The target was a nucleotidyltransferase from the Bacteria candidate phyla group.

Target sequence: MNNALESITDDFNKALNRLSEALELAPTRIHKDATIQRFEFCFELSWKTIKLFLNNQGIECKSPRDCFRRAADYGLIDNPARWFDFLDARNLIAHTYNIKTADKIYKKAAIFRKNAQKLLNELKEQ

Starting antibody Fv, with heavy chain (HC) and light chain (LC) each numbered sequentially: VH: QVQLQQSGPGLVKPSGTLSLTCAVSGASISGGHRWSWVRQSPGRGLEWIGGIRPRRSPLYSPSLKSRVTMSVDQPKNQFSLHLTSVTAADTAVYYCARLTESQAYWGQGTLVTVSS VL: DIQLTQSPSSLSVSVGDRVTITCRASQAIEDELAWYQQKPGKAPKLLLYAADRLQSGVPSRFSGSGSGTDFTLTISSLQPEDFATYYCQHSDDKYFFGGGTKVEIK

Structure prediction before any mutation:
């Protein structure tokens, strides 16, 4: 693992720990908002870490969807469809944020945490 | 598309070693996927035996761990199962597979009979 | 390790019946549950994954529900081609199967 990949993987780990902390709190409106912000940051790091990892393997991907497809082909993730759901949830933050979408995003963030932890563990074993 | 082709003997003597090989086409075995063996005997249904990734320690079913070994042959794009000290209880159809949460690719199955 | 308990072990049903099969995990597994269909002489076929997601090409009469420890496969109106054995599976890094449920003609 080179220095740049190690650095972004460490950042991803830290972001995931902060997301996990927020998810352990009672699901008040304030705590859900904090979880959503941490989800967004952690999600961005997850696909950028995949992108850098795959690039180091000679595999270029130019978008989150492309990176998730190629990560699945490589064996880093099991199910790209789950990661497309996480991307959709991230896009709701950027374009349409209200109580209804916030609750939807919060539910996805909870599922994302376990999937992101599996990805992080796989990346560390490389 | 991923295809799995099994080979190996269908008859094994008691106390012997069951050995099966699975040849993979349509995907590289070196890509980090977990490659599994599953067996099915009358009255027991499907039993996951274990799974292996290249250059990683395999995972084995606890009930078989002491008798099972798996390996990957990256140049041949194959993976193998070895089960030692077999008894009649090991008589089953054995499948190789690539199992993920959303995909399952199966070999054709091999009936292995443990008999004198 | 996770143990999966399916019930019932067998069902005698007629075409058109609503069929419900349950699977209970020994510990909470979130939505990490798949359902497989197997016909005699064939490898198992993946029907559903992530508890409730239908695999491509699987008829919409099949549905899944549950999370945590209790999961259900439902066939809303059984068709002749649905007589088979059904297995739940914990889809994680170890792929343990339930004991199976044989659905047979009454």
């Amino acid at each position: 693992m080179n220095n740049a990949l190690e650095s972004i993987t460490d950042d991803f780990n830290k972001a995931l720990n902060r997301l996990s902390e927020a998810l352990e709190l009672a699901p008040t409106r304030i705590h859900k908002d904090a979880t959503i912000q941490r989800f967004e940051f952690c999600f961005e790091l997850s696909w950028k870490t995949i992108k850098l990892f795959l690039n180091n393997q000679g595999i270029e991907c130019k978008s989150p969807r492309d990176c998730f497809r190629r990560a699945a082909d490589y064996g880093l993730i099991d199910n790209p469809a789950r990661w497309f759901d996480f991307l959709d949830a991230r896009n709701l933050i950027a374009h349409t944020y209200n109580i209804k979408t916030a609750d939807k995003i919060y539910k996805k963030a909870a599922i994302f945490r376990k999937n992101a932890q599996k990805l992080l563990n796989e990346l560390k074993e490389q | 598309q991923v295809q799995l082709q099994q080979s190996g003997p269908g008859l094994v003597k008691p106390s012997g070693t069951l050995s099966l090989t699975c040849a993979v086409s349509g995907a590289s075995i070196s890509g980090g996927h977990r490659w599994s063996w599953v067996r099915q005997s009358p009255g027991r249904g499907l039993e996951w035996i274990g799974g292996i990734r290249p250059r990683r320690s395999p995972l084995y079913s606890p009930s078989l761990k002491s008798r099972v070994t798996m390996s990957v042959d990256q140049p041949k794009n194959q993976f193998s199962l070895h089960l030692t000290s077999v008894t009649a209880a090991d008589t089953a159809v054995y499948y190789c597979a690539r199992l993920t949460e959303s995909q399952a690719y199966w070999g054709q199955g091999t009936l292995v009979t443990v008999s004198s | 390790d996770i143990q999966l308990t399916q019930s019932p072990s067998s069902l005698s049903v007629s075409v058109g019946d609503r069929v419900t099969i349950t699977c209970r995990a020994s510990q909470a597994i979130e939505d990490e549950l798949a359902w497989y269909q197997q016909k005699p002489g064939k490898a198992p076929k993946l029907l559903l994954y992530a508890a409730d997601r239908l695999q491509s090409g699987v008829p919409s009469r099949f549905s899944g529900s549950g999370s945590g420890t209790d999961f259900t496969l439902t066939i809303s109106s059984l068709q002749p081609e649905d007589f088979a054995t059904y297995y739940c599976q914990h889809s994680d890094d170890k792929y343990f199967f339930g004991g199976g449920t044989k659905v047979e003609i009454k």

Nothing was tested at the bench, so every structure and every change in binding described here is a model's prediction.

The first design made the mutation HC G32A, in CDR-H1, and predicted affinity rose. The glycine had offered only a backbone hydrogen bond to the target's Tyr74. Alanine kept that bond and also nestled against Tyr74, Gly75 and Glu122, so its methyl group probably filled a small gap. Elsewhere, HC Ser102 and LC Tyr95 formed hydrogen bonds to the target's Asp78, while HC Arg56 lost its salt bridge to Glu125. Ala32 was carried forward.

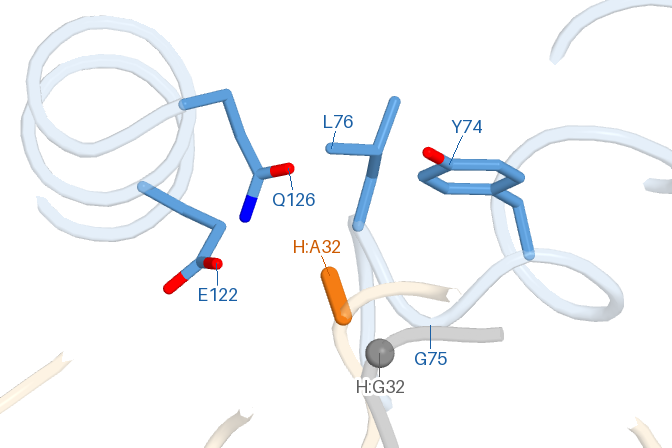
HC G32A near target Tyr74, Gly75 and Glu122, with the old side chain in gray, the new one in orange and target residues in blue. Each close-up shows one of several predicted models, with close polar atoms joined by dashes; the text counts only contacts that most of the models share.

The next design paired HC A32H with LC Y49L, a framework mutation. By the model, it was far less likely to bind than the best design so far. Ala32 had rested against the target's Tyr74 and Gly75, and Tyr49 against Asn79, but now the antibody could not be placed with confidence. Histidine may have been too large for the space that suited alanine, although the leucine could also have been responsible. Neither was kept.

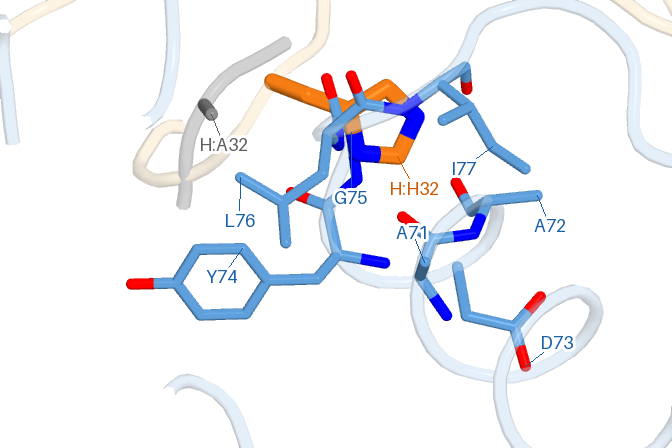
HC A32H, laid onto the earlier design's pose, beside target Asp73, Tyr74 and Gly75.

Two arginines came next, HC G31R and LC Y95R, and predicted affinity was higher. In CDR-H1, Gly31 had only grazed the target's Tyr74, whereas arginine lay against it. In CDR-L3, the hydrogen bond from Tyr95 to the target's Asp78 became a salt bridge, and the backbone of HC Glu101 also bonded to Asp78. Added packing and a matched charge were both plausible benefits, but their shares could not be separated. Both mutations stayed.

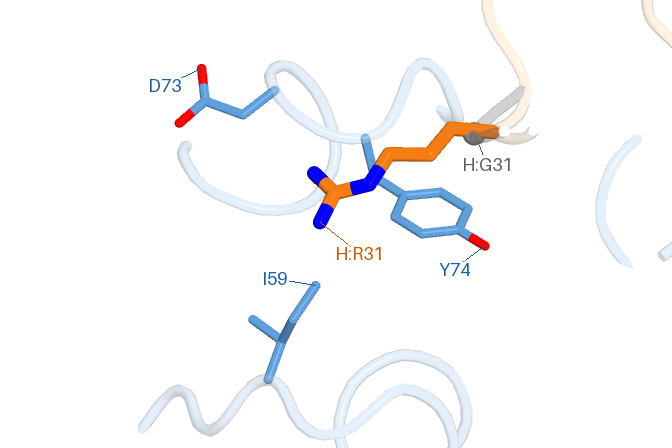
HC G31R with target Ile59, Asp73 and Tyr74.

With LC Y49D, predicted affinity rose sharply. The tyrosine had simply leaned on the target's Asn79, while aspartate made a hydrogen bond to it, suggesting that this amide was better served by a small polar partner. Nearby, LC Arg53 settled against the target's Ala81 and was no longer close to the like charge of Lys108. Further away, HC Arg56 regained its salt bridge to Glu125 and bonded to that residue's backbone. This became the best design so far.

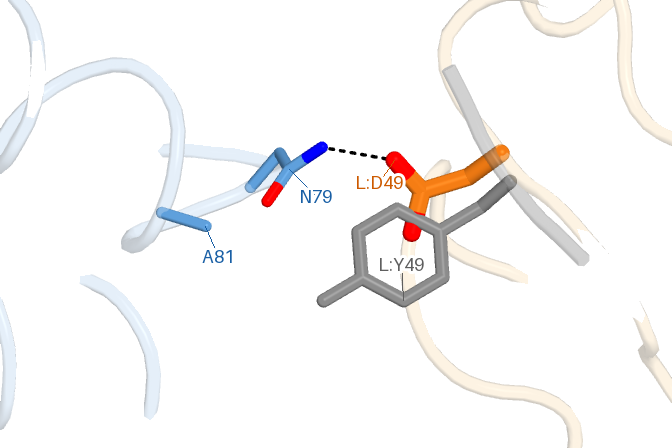
LC Y49D with target Asn79 and Ala81.

LC D31Y, in CDR-L1, made the antibody much less likely to bind, by the model. Asp31 had formed a salt bridge with the target's Arg82, and with tyrosine there no reliable pose emerged. Trading a compact acid for a bulky neutral ring presumably left the arginine less well matched. The aspartate was retained.

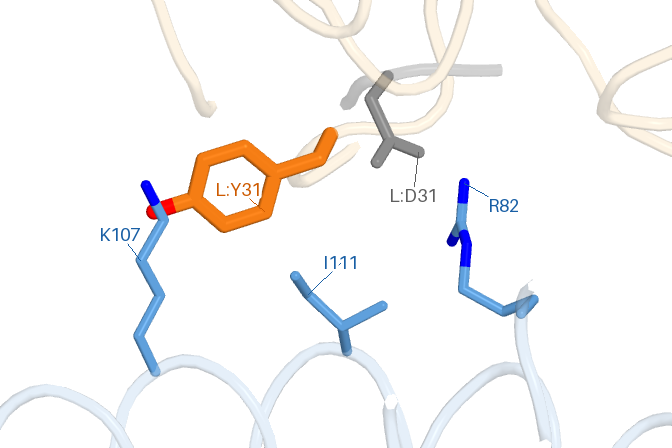
LC D31Y near target Arg82, Lys107 and Ile111.

Predicted affinity was also far lower after HC E101L, in CDR-H3. Glu101 had been a hub, bonding through its backbone to the target's Asp78, hydrogen bonding to Asn79 and forming a salt bridge with Arg82. The leucine design had no dependable pose to inspect. Leucine has similar bulk but no polar group in its side chain, which suggested that filling the space was not enough. It was dropped.

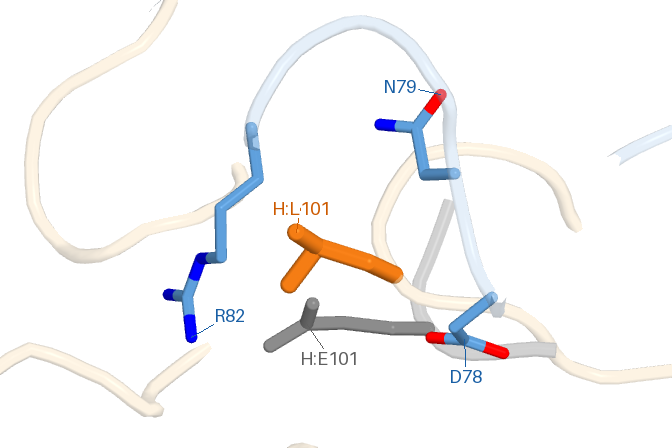
HC E101L with target Asp78, Asn79 and Arg82.

Another design combined HC R56N, in CDR-H2, with LC D31Q, and predicted affinity fell. Each mutation exchanged a charge for a neutral amide. Asn56 still touched and hydrogen bonded to the target's Glu125, and Gln31 had a backbone hydrogen bond with Arg82, but neither could preserve the earlier salt bridge. HC Arg55 picked up a hydrogen bond to the target's Gln126. Those bonds apparently did not replace the charge pairs, though the cost could not be assigned to either mutation. Both were discarded.

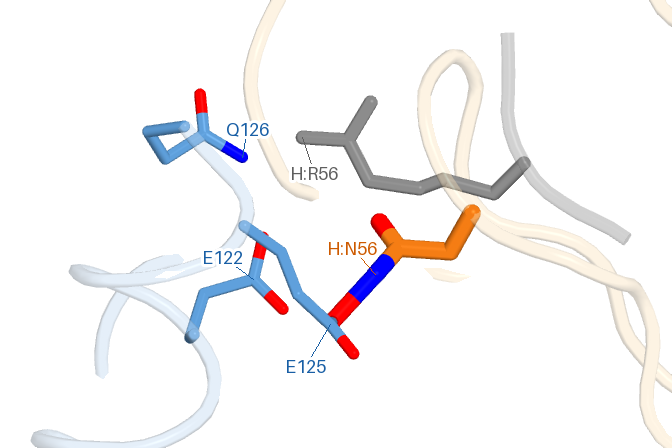
HC R56N with target Glu122, Glu125 and Gln126.

When LC D31G was tried alone, predicted affinity fell steeply. The salt bridge to the target's Arg82 gave way to a backbone hydrogen bond. HC Glu101 also lost its hydrogen bond to Asn79, and LC Glu32 its salt bridge to Lys118. Tyrosine, glutamine and glycine differ widely in size, so the missing negative charge was the simplest explanation common to all three designs. Asp31 stayed.

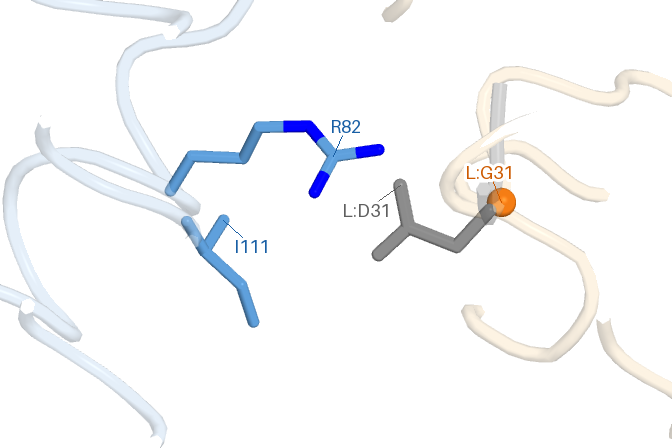
LC D31G near target Arg82 and Ile111.

HC R53Y together with LC E30D gave a design that was less likely to bind, by the model. In CDR-H2, Arg53 had made a salt bridge with the target's Glu122, which tyrosine hardly reached. HC Arg56 lost its salt bridge and backbone contact with Glu125, while HC Arg55 bonded to Gln126. In CDR-L1, the shorter Asp30 preserved the salt bridge to the target's Lys114. The contacts therefore pointed toward the HC mutation, without proving it, and the pair was set aside.

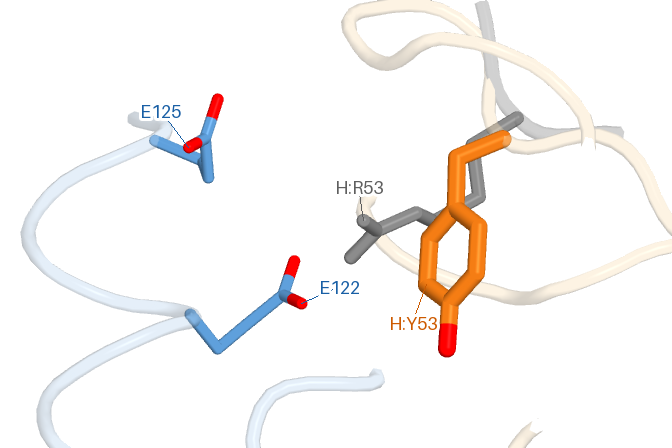
HC R53Y with target Glu122 and Glu125.

For HC E101G, predicted affinity was much lower. Glycine made a backbone hydrogen bond with the target's Asp78, but the side-chain contacts with Asn79 and Arg82 were gone. The neighbors loosened too: HC Thr100 and Ser102 lost their bonds to the Asp78 backbone, and Ser102 came away from Asn79. Taken with the leucine result, this suggested that the glutamate's carboxylate helped seat the whole loop. Glu101 was kept.

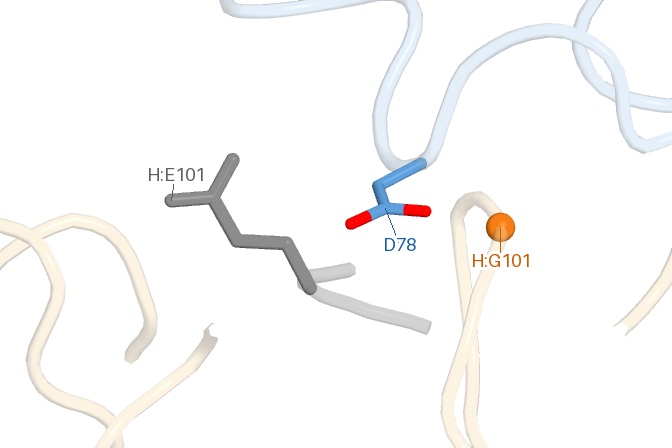
HC E101G near target Asp78, with the old binder laid onto the new pose.

Introducing HC R31G and HC A32P together lowered predicted affinity. Going back to glycine removed the packing of residue 31 on the target's Tyr74. Proline still sat against Tyr74 and Gly75, but lost the contact with Glu122 and the backbone hydrogen bond to Tyr74, perhaps because it has no amide hydrogen to donate. Either mutation could have contributed, and neither was carried forward.

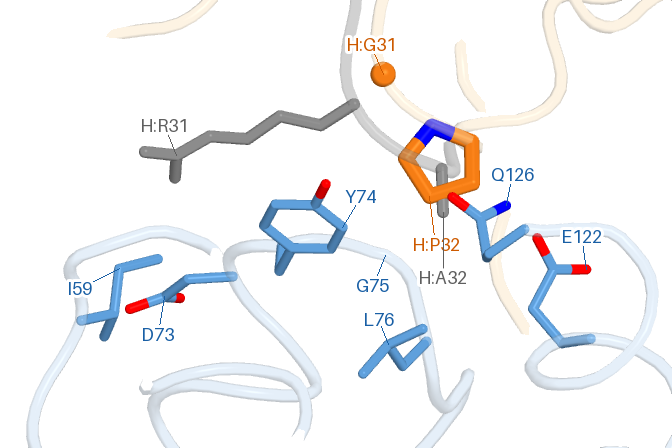
HC A32P and HC R31G near target Tyr74, Gly75 and Glu122.

HC R53Y was then made by itself, and predicted affinity fell a long way. The salt bridge to the target's Glu122 vanished, and tyrosine found no lasting contact in its place. Once again HC Arg56 lost its salt bridge to Glu125 and HC Arg55 bonded to Gln126. This isolated the tyrosine as harmful and suggested that the acidic end of the target's helix needed a positive partner. The contacts did not explain why the fall had been milder alongside LC E30D. Arg53 remained.

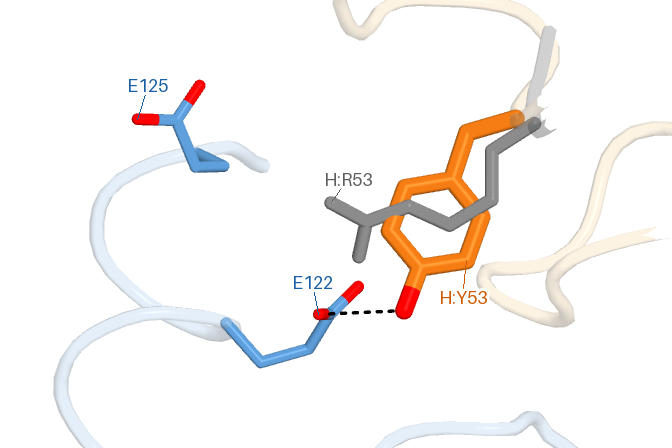
HC R53Y on its own, with target Glu122 and Glu125.

HC T100M, in CDR-H3, left predicted affinity about the same. Threonine had touched the target's Asp78 and hydrogen bonded to its backbone. Methionine gave up that bond but spread across Gly75 and Asp78. HC Arg53 gained a bond to the Gly75 backbone, while HC Arg56 lost its salt bridge to Glu125. Gains and losses seemed to cancel, and the best design so far kept its threonine.

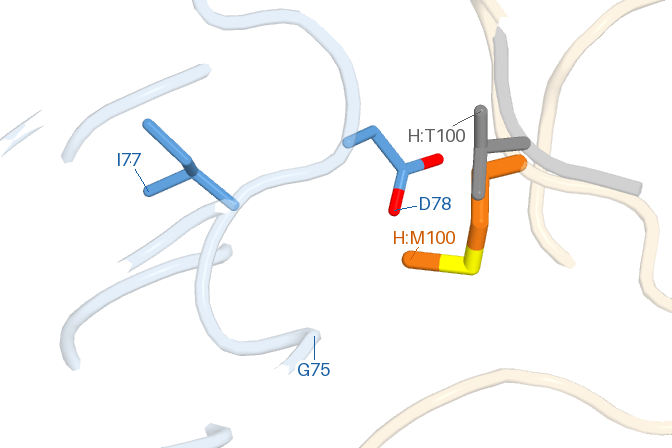
HC T100M with target Gly75, Ile77 and Asp78.

With HC R56M, the antibody was far less likely to bind, by the model. Arginine had held the target's Glu125 through packing, a salt bridge and a bond to its backbone, whereas methionine only brushed it. HC Arg31 and Ala32 also lost their hold on Tyr74, and HC Glu101 came close to the like-charged Asp78. A new salt bridge from LC Asp92 to Lys114 did not compensate. Other designs had lost the Glu125 salt bridge without a net penalty, so the wider shift probably mattered too. The mutation was dropped.

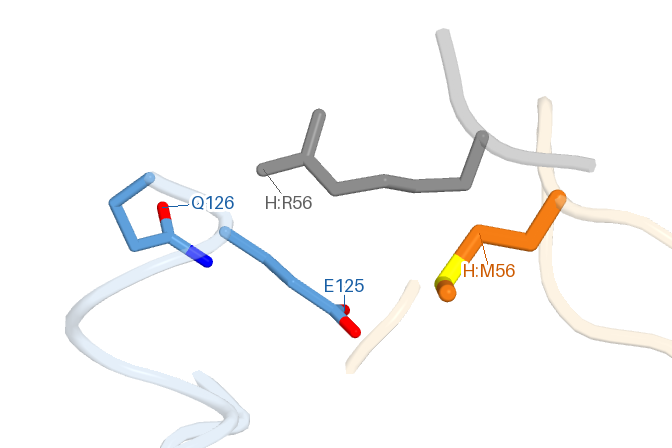
HC R56M with target Glu125 and Gln126.

HC S102V, in CDR-H3, brought a large fall in predicted affinity. Serine had touched the target's Asn79 and hydrogen bonded to the Asp78 backbone, and valine kept only the Asn79 contact. HC Thr100 lost its own bond to that backbone, and LC Arg53 lifted off Ala81. A branched, nonpolar side chain was probably a poor fit where a small hydroxyl-bearing one had approached the target's loop. Ser102 stayed.

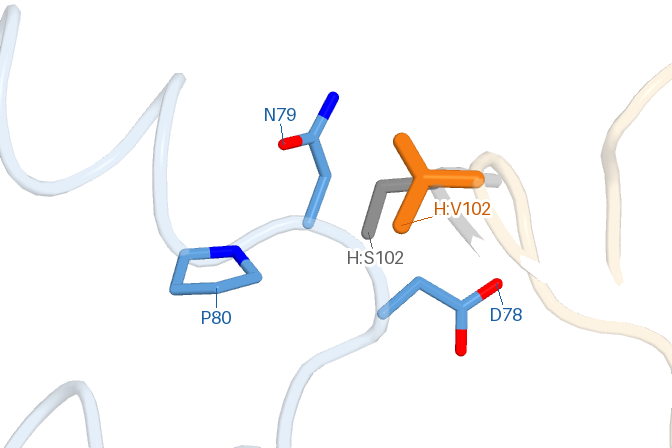
HC S102V with target Asp78, Asn79 and Pro80.

Combining HC R31F with LC R53K left predicted affinity far lower. Residue 31 moved from the target's Tyr74 to Glu122, and HC Ala32 lost its contacts with Tyr74 and Gly75. In CDR-L2, lysine held neither the Asp85 salt bridge nor the Ala81 packing that arginine had provided, despite carrying the same charge. HC Arg53 gained a bond to the Gly75 backbone, but HC Glu101 drew near the like-charged Asp78. With both chains disturbed, neither mutation could be singled out, and neither was kept.

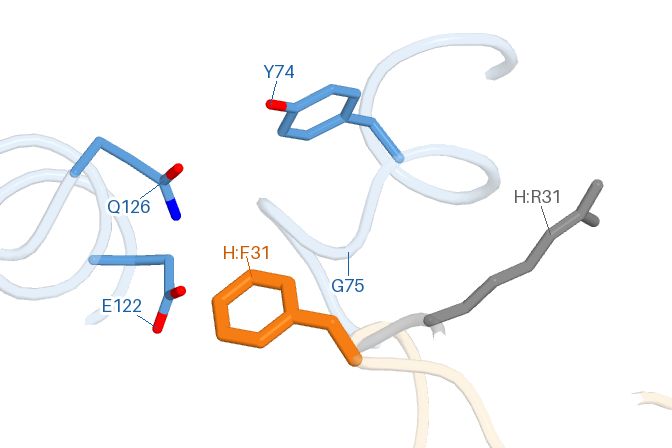
HC R31F near target Tyr74, Gly75 and Glu122, with the old binder laid onto the new pose.

The best design overall carried HC G31R, HC G32A, LC Y49D and LC Y95R. Its predicted affinity was much higher than that of the starting antibody, and its interface was modelled with confidence.

Final sequence: VH: QVQLQQSGPGLVKPSGTLSLTCAVSGASISRAHRWSWVRQSPGRGLEWIGGIRPRRSPLYSPSLKSRVTMSVDQPKNQFSLHLTSVTAADTAVYYCARLTESQAYWGQGTLVTVSS VL: DIQLTQSPSSLSVSVGDRVTITCRASQAIEDELAWYQQKPGKAPKLLLDAADRLQSGVPSRFSGSGSGTDFTLTISSLQPEDFATYYCQHSDDKRFFGGGTKVEIK

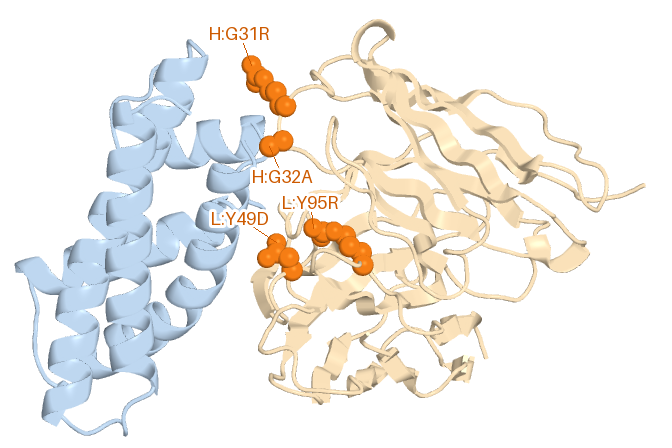
The whole final complex, with the target in pale blue, the binder in pale orange and side chains that differ from the start as orange spheres.

For this target, the predictions favored matched charges around a closely fitted loop. The target's Arg82 called for acids at HC 101 and LC 31, and its Glu122 and Glu125 for arginines at HC 53 and HC 56. LC Glu30, Glu32 and Asp92 met Lys114 and Lys118, while LC Arg53 and Arg95 met Asp85 and Asp78, although none of these was tested alone.

Around the target's Asp78 and Asn79, the model preferred small polar side chains, namely serine at HC 102 and aspartate at LC 49, while HC 100 accepted threonine or methionine. Against Tyr74 and Gly75, it favored alanine at HC 32 with its backbone hydrogen bond intact, alongside arginine at HC 31. The changes to avoid, by these predictions, were neutralizing the partners of Arg82, Glu122 or Glu125, putting nonpolar side chains at HC 101 or HC 102 and, less certainly, placing histidine or proline at HC 32.